# Fitting a minibinder to an arginine-rich face of a DUF306 protein

A surface rich in arginine poses an awkward chemical problem. Its charges are well solvated by water, so a binder must compensate for any it buries while also fitting the nonpolar patches between them. This site, on a DUF306 domain-containing protein from Odoribacter, mixed arginines with phenylalanine, threonine, methionine and a few acidic residues.

The target sequence, possibly a single domain of the protein, was: MKSFLLVLCVALSVVGCNSSKNMAKLSGVKWVLQTLNDKELSLTDPNSEIFIQFNEAEHRVNGRGGCNRFFGNYEMESSRLKFSPMGATRMACPDLQTETEFFQMLDGVDGYSIKDNKLSFLSKNKVVAVFKKAEEAK

The starting 69-residue minibinder was: QKKYFKEDDQYSVYYEQDGNEIVFYFSYTKDNGEILERKADMEAELTEKEVKEMFKGLFEDFKQWVKNQ

In silico complex, binder last:
Amino acid sequence: MKSFLLVLCVALSVVGCNSSKNMAKLSGVKWVLQTLNDKELSLTDPNSEIFIQFNEAEHRVNGRGGCNRFFGNYEMESSRLKFSPMGATRMACPDLQTETEFFQMLDGVDGYSIKDNKLSFLSKNKVVAVFKKAEEAK
Amino acid sequence: QKKYFKEDDQYSVYYEQDGNEIVFYFSYTKDNGEILERKADMEAELTEKEVKEMFKGLFEDFKQWVKNQ
């Protein structure tokens, strides 16, 4: 009597175990931009830190593209990734060119890969951005 | 129209929304009375929750900016 319930519970557990592990690695993490279109960014000004964060529950991203903050939607299927156009504030920033390039890069993203603490965005099989997981403050 | 998120002794921060136009205002009064201010604006269709999240992030950025002045 309990045996068939045990088998059913095991089968359901197996199905549940193959969900969304890549999304769990992305979500809840501040991803700090290291490289943009093959150019390594300087990390000497923490107020200029460019980052993106994924919200799995809402299918949204947010972050800072320079001194301006942004929000947008994303769609993700397997290794494919696509962003909606970002909504962003319009403040004058010291490095407006880098901010513009960042938003333009996001428009072209069609894929991603994660290895260790490294997140790469791809466009047409080329790496267009590399992010590193932020160290948690102690 | 004006929506205050948080206000304390030295910070005065709020935003105004009119349709898709949103303006965020940040002010800090230093101990000597000097006022540091920043303003950010955007035009976008955002939910109320998204506006509040944007405002929260911008306020954290403002607080960090104040520390560096």
């Amino acid at each position: 009597m309990k045996s068939f319930l045990l088998v059913l519970c095991v089968a359901l557990s197996v199905v549940g175990c193959n969900s969304s592990k890549n999304m769990a690695k992305l979500s809840g993490v501040k991803w700090v931009l290291q490289t943009l279109n093959d150019k390594e960014l300087s990390l000497t000004d923490p107020n200029s830190e460019i980052f993106i964060q994924f919200n799995e529950a809402e299918h949204r991203v947010n972050g800072r593209g320079g001194c301006n903050r942004f929000f947008g939607n994303y769609e993700m299927e397997s290794s494919r990734l696509k962003f909606s156009p970002m909504g962003a504030t319009r403040m004058a920033c010291p490095d407006l060119q880098t901010e513009t390039e960042f938003f333009q890069m996001l428009d072209g993203v069609d894929g991603y890969s994660i290895k260790d603490n490294k997140l790469s965005f791809l466009s047409k099989n080329k790496v267009v951005a590399v992010f590193k997981k932020a160290e948690e403050a102690k | 129209q004006k929506k205050y998120f948080k206000e304390d002794d030295q910070y005065s921060v709020y935003y105004e929304q009119d349709g898709n136009e949103i303006v965020f205002y940040f002010s800090y009064t230093k101990d000597n009375g000097e006022i540091l201010e920043r303003k950010a604006d955007m035009e976008a269709e955002l939910t109320e929750k998204e506006v509040k999240e944007m405002f929260k992030g911008l306020f954290e950025d403002f607080k960090q900016w104040v520390k560096n002045q």

All structures, and all judgments of whether binding rose, fell or held, came from computation rather than measurement. The binder approached with its helix and its fourth strand, which made a backbone hydrogen bond to target Arg90. Each trial altered the running best, initially the starting design, and replacements always refer to the binder.

## The binder's sheet and helix face

Trial 1 combined Lys39Phe and Thr47Ile. Lys39, on the fourth strand, only grazed target Met91, while Thr47 sat in a loop without lasting target contact. The pair was predicted to be tolerated, with no gain, and was not kept. Phe39 still only grazed Met91 and Ile47 found no partner, so the added hydrophobic surface probably had little to bury itself against.

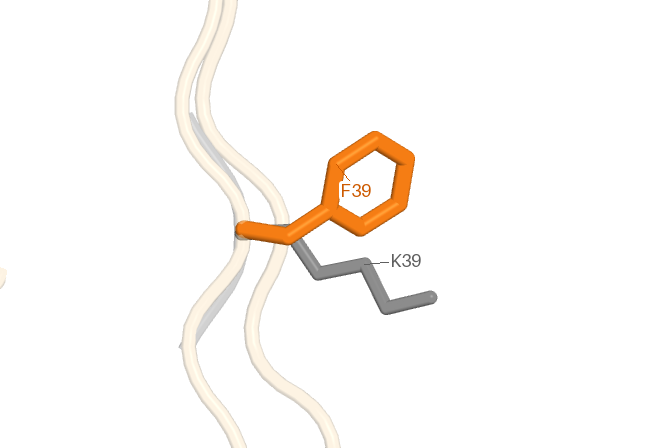
Lys39Phe is shown with the old side chain gray and the new one orange; target residues, blue in these close-ups, are too distant to appear here. Dashes in these pictures mark polar contacts in a single prediction; the description keeps to bonds found in a majority of the models.

Trial 2 made Glu43Pro in the fourth strand, with Glu53Ser and Met54Phe in the helix. The glutamates brushed target Arg90 and Phe71, respectively, and Met54 lay against target Arg69, Phe70, Phe71 and Thr89. This variant underperformed in silico. Phe54 kept the same partners, Pro43 rested on Arg90 and Ser53 lost touch with the target. A rigid ring may have fitted less well than flexible methionine, or proline may have disturbed the strand.

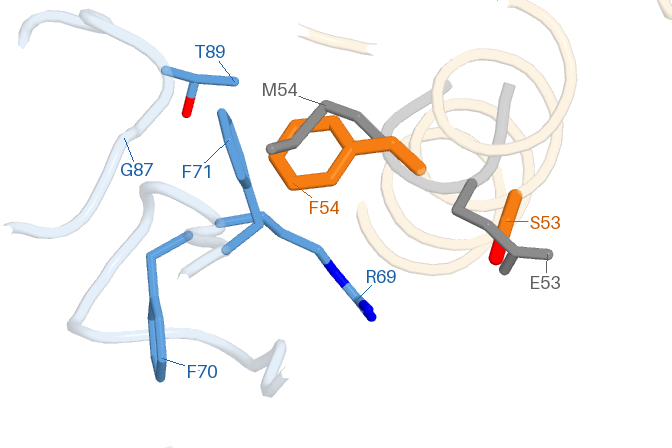
Met54Phe and Glu53Ser are shown with target Arg69, Phe70, Phe71, Gly87 and Thr89.

Trial 3 tested Gln17Arg, at a second-strand position with no persistent target contact. The variant ranked better and became the running best. Arg17 made no persistent contact either, so the interface contacts did not explain the gain.

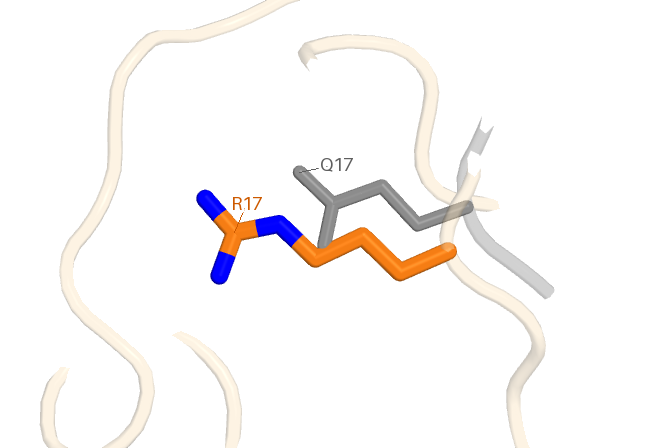
Gln17Arg is shown with no target residue near enough to draw.

## The helix and strand opposite the arginines

Trial 4 introduced Asp61Leu in the helix, where the aspartate formed salt bridges with target Arg64 and Arg69. The replacement was predicted to be severely damaging, and no reliable bound arrangement emerged. Leucine can neither balance charge nor accept side-chain hydrogen bonds, so it probably left both arginines without their partner.

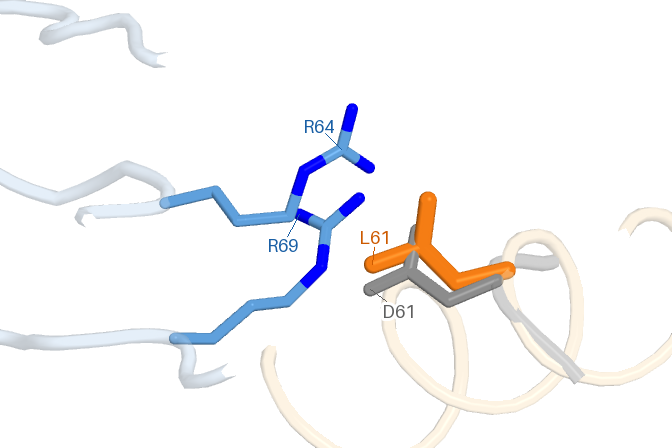
Asp61Leu is overlaid on the earlier design's pose, beside target Arg64 and Arg69.

Trial 5 brought together Ala40Lys, Glu50Lys and Leu58Tyr. Ala40, on the fourth strand, sat against target Thr89 and Met91. In the helix, Glu50 paired with target Arg60 and touched Phe71, though it lay near the like-charged target Glu58; binder Leu58 rested on target Arg69 and Thr89. The variant was expected to be a far weaker binder, and its placement was uncertain. Crowding at positions 40 and 58, or added positive charge facing arginines, could each have been responsible.

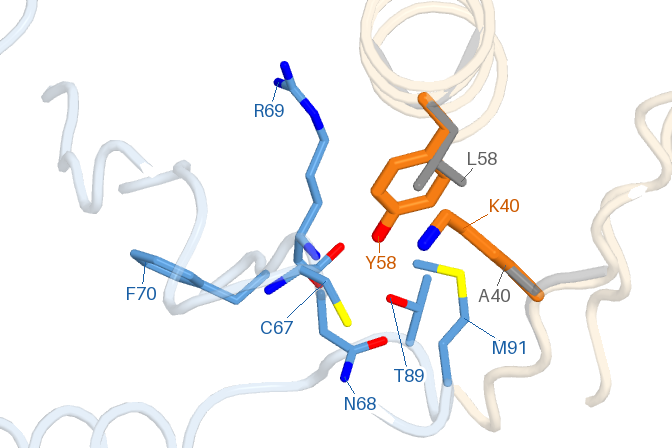
Leu58Tyr and Ala40Lys are overlaid on the earlier design's pose, near target residues including Arg69, Thr89 and Met91.

Trial 6 comprised Glu21Ser, Asp41Val and Asp61Gly. Glu21, on the third strand, had no stable target contact in the running best. Asp41 held target Arg90 through packing, a salt bridge and the backbone hydrogen bond, while Asp61 bridged target Arg64 and Arg69. The design ranked far worse and could not be placed with confidence. Losing Asp61 might have sufficed, given trial 4, although Arg90 also lost an acidic partner.

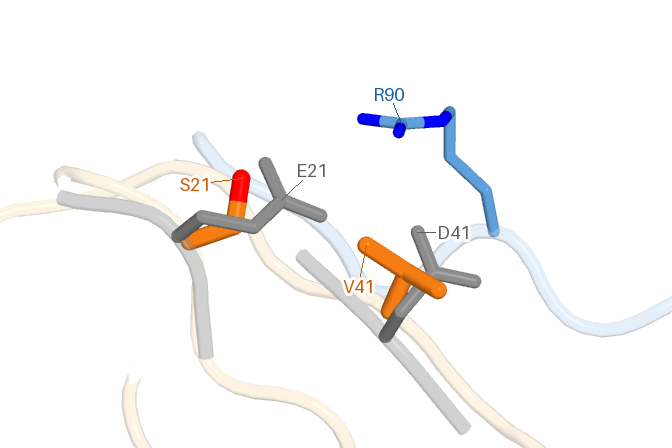
Asp41Val and Glu21Ser are shown with target Arg90.

Trial 7 paired Arg38Lys with Asp61Ser. Arg38, on the fourth strand, skimmed target Cys67 and Met91, and Asp61 made its usual salt bridges. The combination underperformed by a wide margin in silico. Lys38 lay against Met91 and hydrogen-bonded to the backbone of target Ala92. Ser61 hydrogen-bonded to target Arg64, but the salt bridges vanished, as did the bond from binder Gly57's backbone to target Arg69. A neutral hydroxyl was probably a poor substitute for a carboxylate serving both arginines.

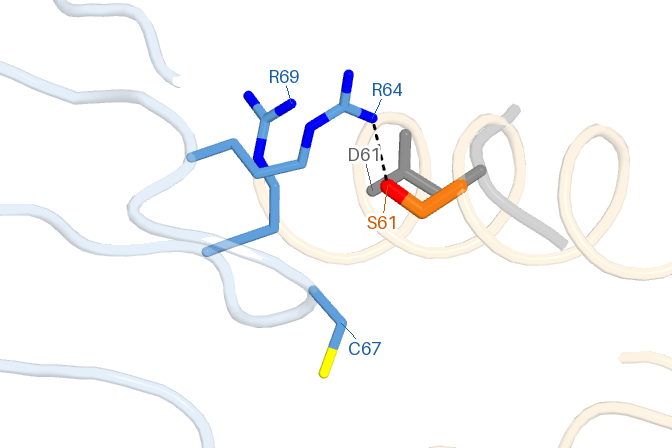
Asp61Ser is shown with target Arg64, Cys67 and Arg69.

## The helix end and the edge strand

Trial 8 made Val13Ala, Gln64Ala and Asn68Gln. Val13, on the second strand, had no regular target contact. Near the helix end, binder Gln64 packed against and hydrogen-bonded to target Asn47, and binder Asn68 lightly touched target Asp45 and Asn47. The variant outperformed the running best in silico and replaced it. Ala13 stayed out of the interface, Ala64 still touched Asn47, and Gln68 hydrogen-bonded to Asp45. Glutamine's extra reach may have helped, but no replacement was tested separately.

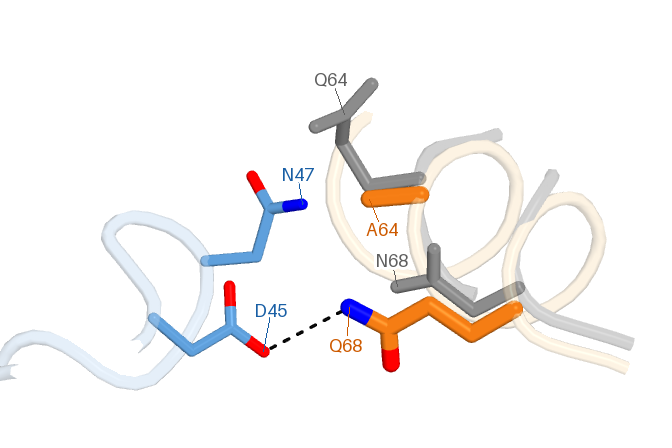
Gln64Ala and Asn68Gln are shown with target Asp45 and Asn47.

Trial 9 combined Lys39His, Met42Phe and Gln68Glu. Lys39 brushed target Met91, fourth-strand Met42 lay on target Ala88 and Thr89, and Gln68 bonded to target Asp45. The result was expected to be a weaker binder. His39 remained peripheral and Phe42 additionally reached target Gly87, but binder Asp41 lost its packing and salt bridge with target Arg90. Glu68 put negative charge beside Asp45, making repulsion one plausible cause.

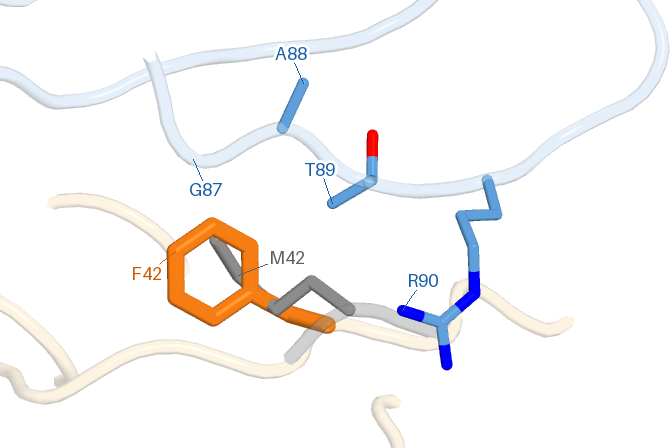
Met42Phe is shown with target Gly87, Ala88, Thr89 and Arg90.

Trial 10 placed Asp41Asn and Met42Gln side by side, where the old residues engaged target Arg90 and the Ala88–Thr89 stretch, respectively. Together they were predicted to be highly damaging. Asn41 kept only the backbone bond, although binder Glu43 formed a salt bridge with Arg90. Gln42 retained the packing and hydrogen-bonded to the backbone of Ala88 and Thr89. Those bonds may not have repaid the cost of burying a polar amide, and the lost charge may also have mattered.

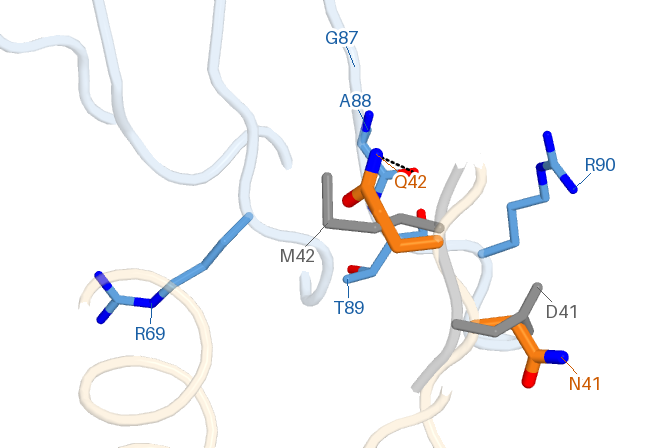
Met42Gln and Asp41Asn are shown with target Arg69 and the Gly87–Arg90 stretch.

Trial 11 tried Lys39Leu and Asp41Glu, again altering the residue that skimmed target Met91 and the one that held target Arg90. The ranking was essentially unchanged, and the running best stood. Leu39 stayed marginal, while Glu41 preserved the backbone bond and salt bridge, suggesting that either acid could serve here.

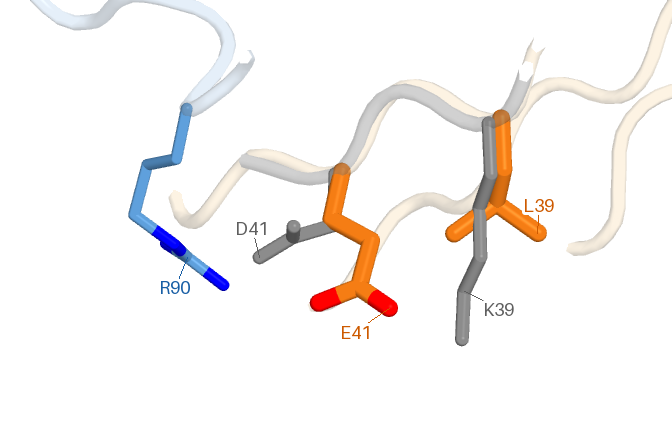
Asp41Glu and Lys39Leu are shown with target Arg90.

Trial 12 joined Ala40Leu to Asp61Gly. Ala40 nestled against target Thr89 and Met91, and Asp61 paired with target Arg64 and Arg69. This design ranked much worse, with no dependable model of the complex. Removing the aspartate was again a likely cause, which left the effect of a larger residue at position 40 unresolved.

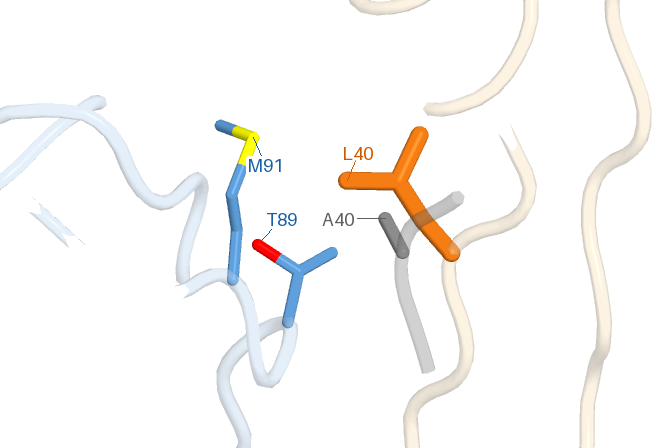
Ala40Leu is shown with target Thr89 and Met91.

## Around target Phe71 and Thr89

Trial 13 made Leu46Gly, in the loop before the helix, and Glu50Gln. Both old residues lay against target Phe71, and Glu50 also formed a salt bridge with target Arg60. The pair was predicted to be advantageous and joined the running best. Gly46 scarcely touched Phe71, while Gln50 packed against Arg60 and Phe71. Binder Met42 gained target Phe71 and Gly87, and binder Phe24 reached target Thr89, although binder Asp41 and Ala64 lost some packing. Glycine may have let the strand settle closer, or the neutral amide may have relieved repulsion from target Glu58.

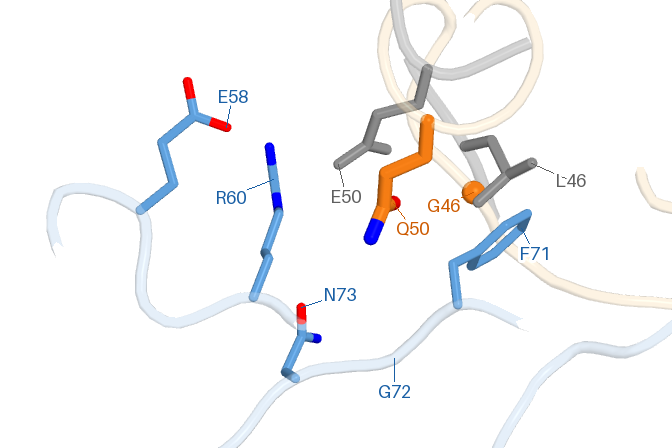
Glu50Gln and Leu46Gly are shown with target residues including Glu58, Arg60 and Phe71.

Trial 14 tested Gln50Ala alone, shortening the side chain that covered target Arg60 and Phe71. A much weaker binder was predicted. Ala50 hardly reached either residue, suggesting that this position needed length for packing even without a charge.

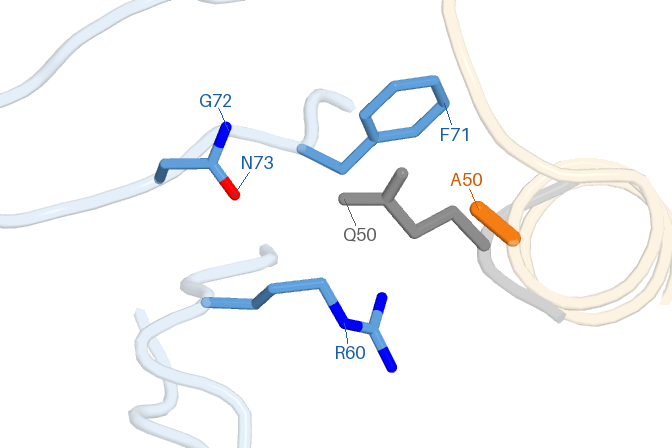
Gln50Ala is shown with target Arg60, Phe71, Gly72 and Asn73.

Trial 15 introduced Val23Ser at a third-strand position without sustained target contact. It performed about equally in silico and was not adopted. Ser23 likewise stayed clear of the target. Binder Asp41 lost its salt bridge to target Arg90, hinting that this ion pair was not indispensable.

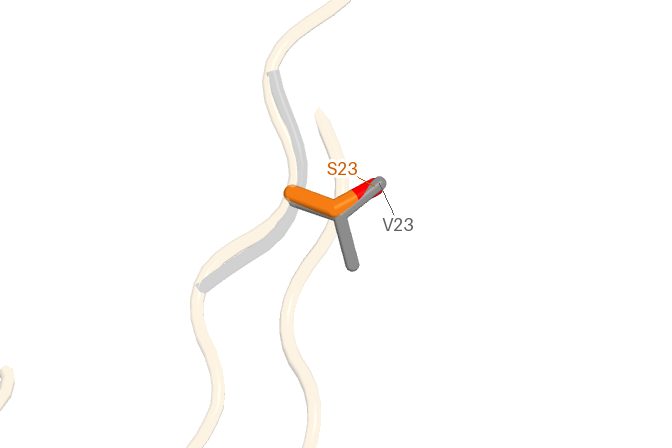
Val23Ser is shown with no target residue close enough to draw.

Trial 16 combined Glu21Arg, Arg38Gln and Leu58Phe. Glu21 grazed target Arg90, Arg38 lay on target Met91, and Leu58 rested against target Arg69 and Thr89. The variant ranked far worse. Arg21 and Gln38 made no lasting contacts, whereas Phe58 added target Asn68 and Met91 to leucine's partners. The ring may have crowded the interface, though lost packing at position 38 or the charge reversal could also have contributed.

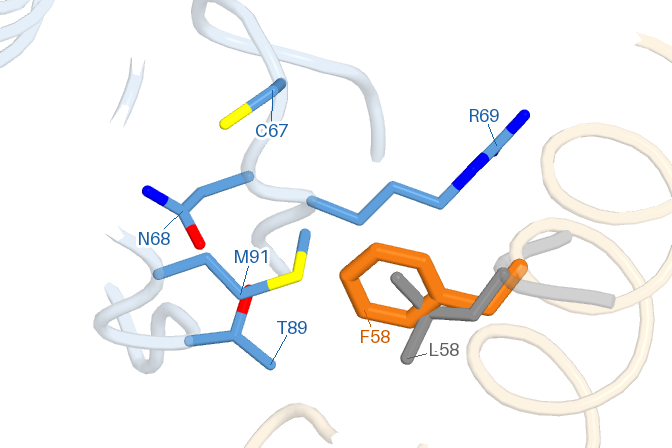
Leu58Phe is shown with target Cys67, Asn68, Arg69, Thr89 and Met91.

## The whole interface

The overall best came from trial 13 and carried Val13Ala, Gln17Arg, Leu46Gly, Glu50Gln, Gln64Ala and Asn68Gln. It ranked far better than the start, with a confidently predicted interface.

Its sequence was: QKKYFKEDDQYSAYYERDGNEIVFYFSYTKDNGEILERKADMEAEGTEKQVKEMFKGLFEDFKAWVKQQ

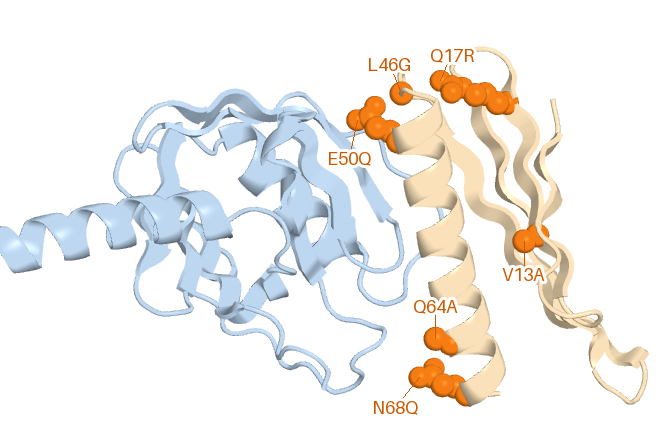
The final complex is shown with the target pale blue, the binder pale orange and the side chains that differ from the start as orange spheres.

The predictions most clearly favored aspartate at binder position 61, facing target Arg64 and Arg69, and a long side chain such as glutamine at position 50, covering target Arg60 and Phe71. Single replacements supported both preferences.

Evidence from combined replacements was less decisive. It favored keeping binder Met42, Met54 and Leu58 as nonaromatic, hydrophobic packing over the target's Arg69–Phe71 and Gly87–Thr89 stretches, with small Ala40 against target Thr89 and Met91. It also favored an acid at binder position 41, alongside the backbone bond to target Arg90, and a neutral hydrogen-bond donor at position 68 facing target Asp45.

The predictions argued against neutralizing binder position 61 or truncating position 50 and, more tentatively, against bulky rings in the packed center, a polar residue at position 42, or an acid beside target Asp45.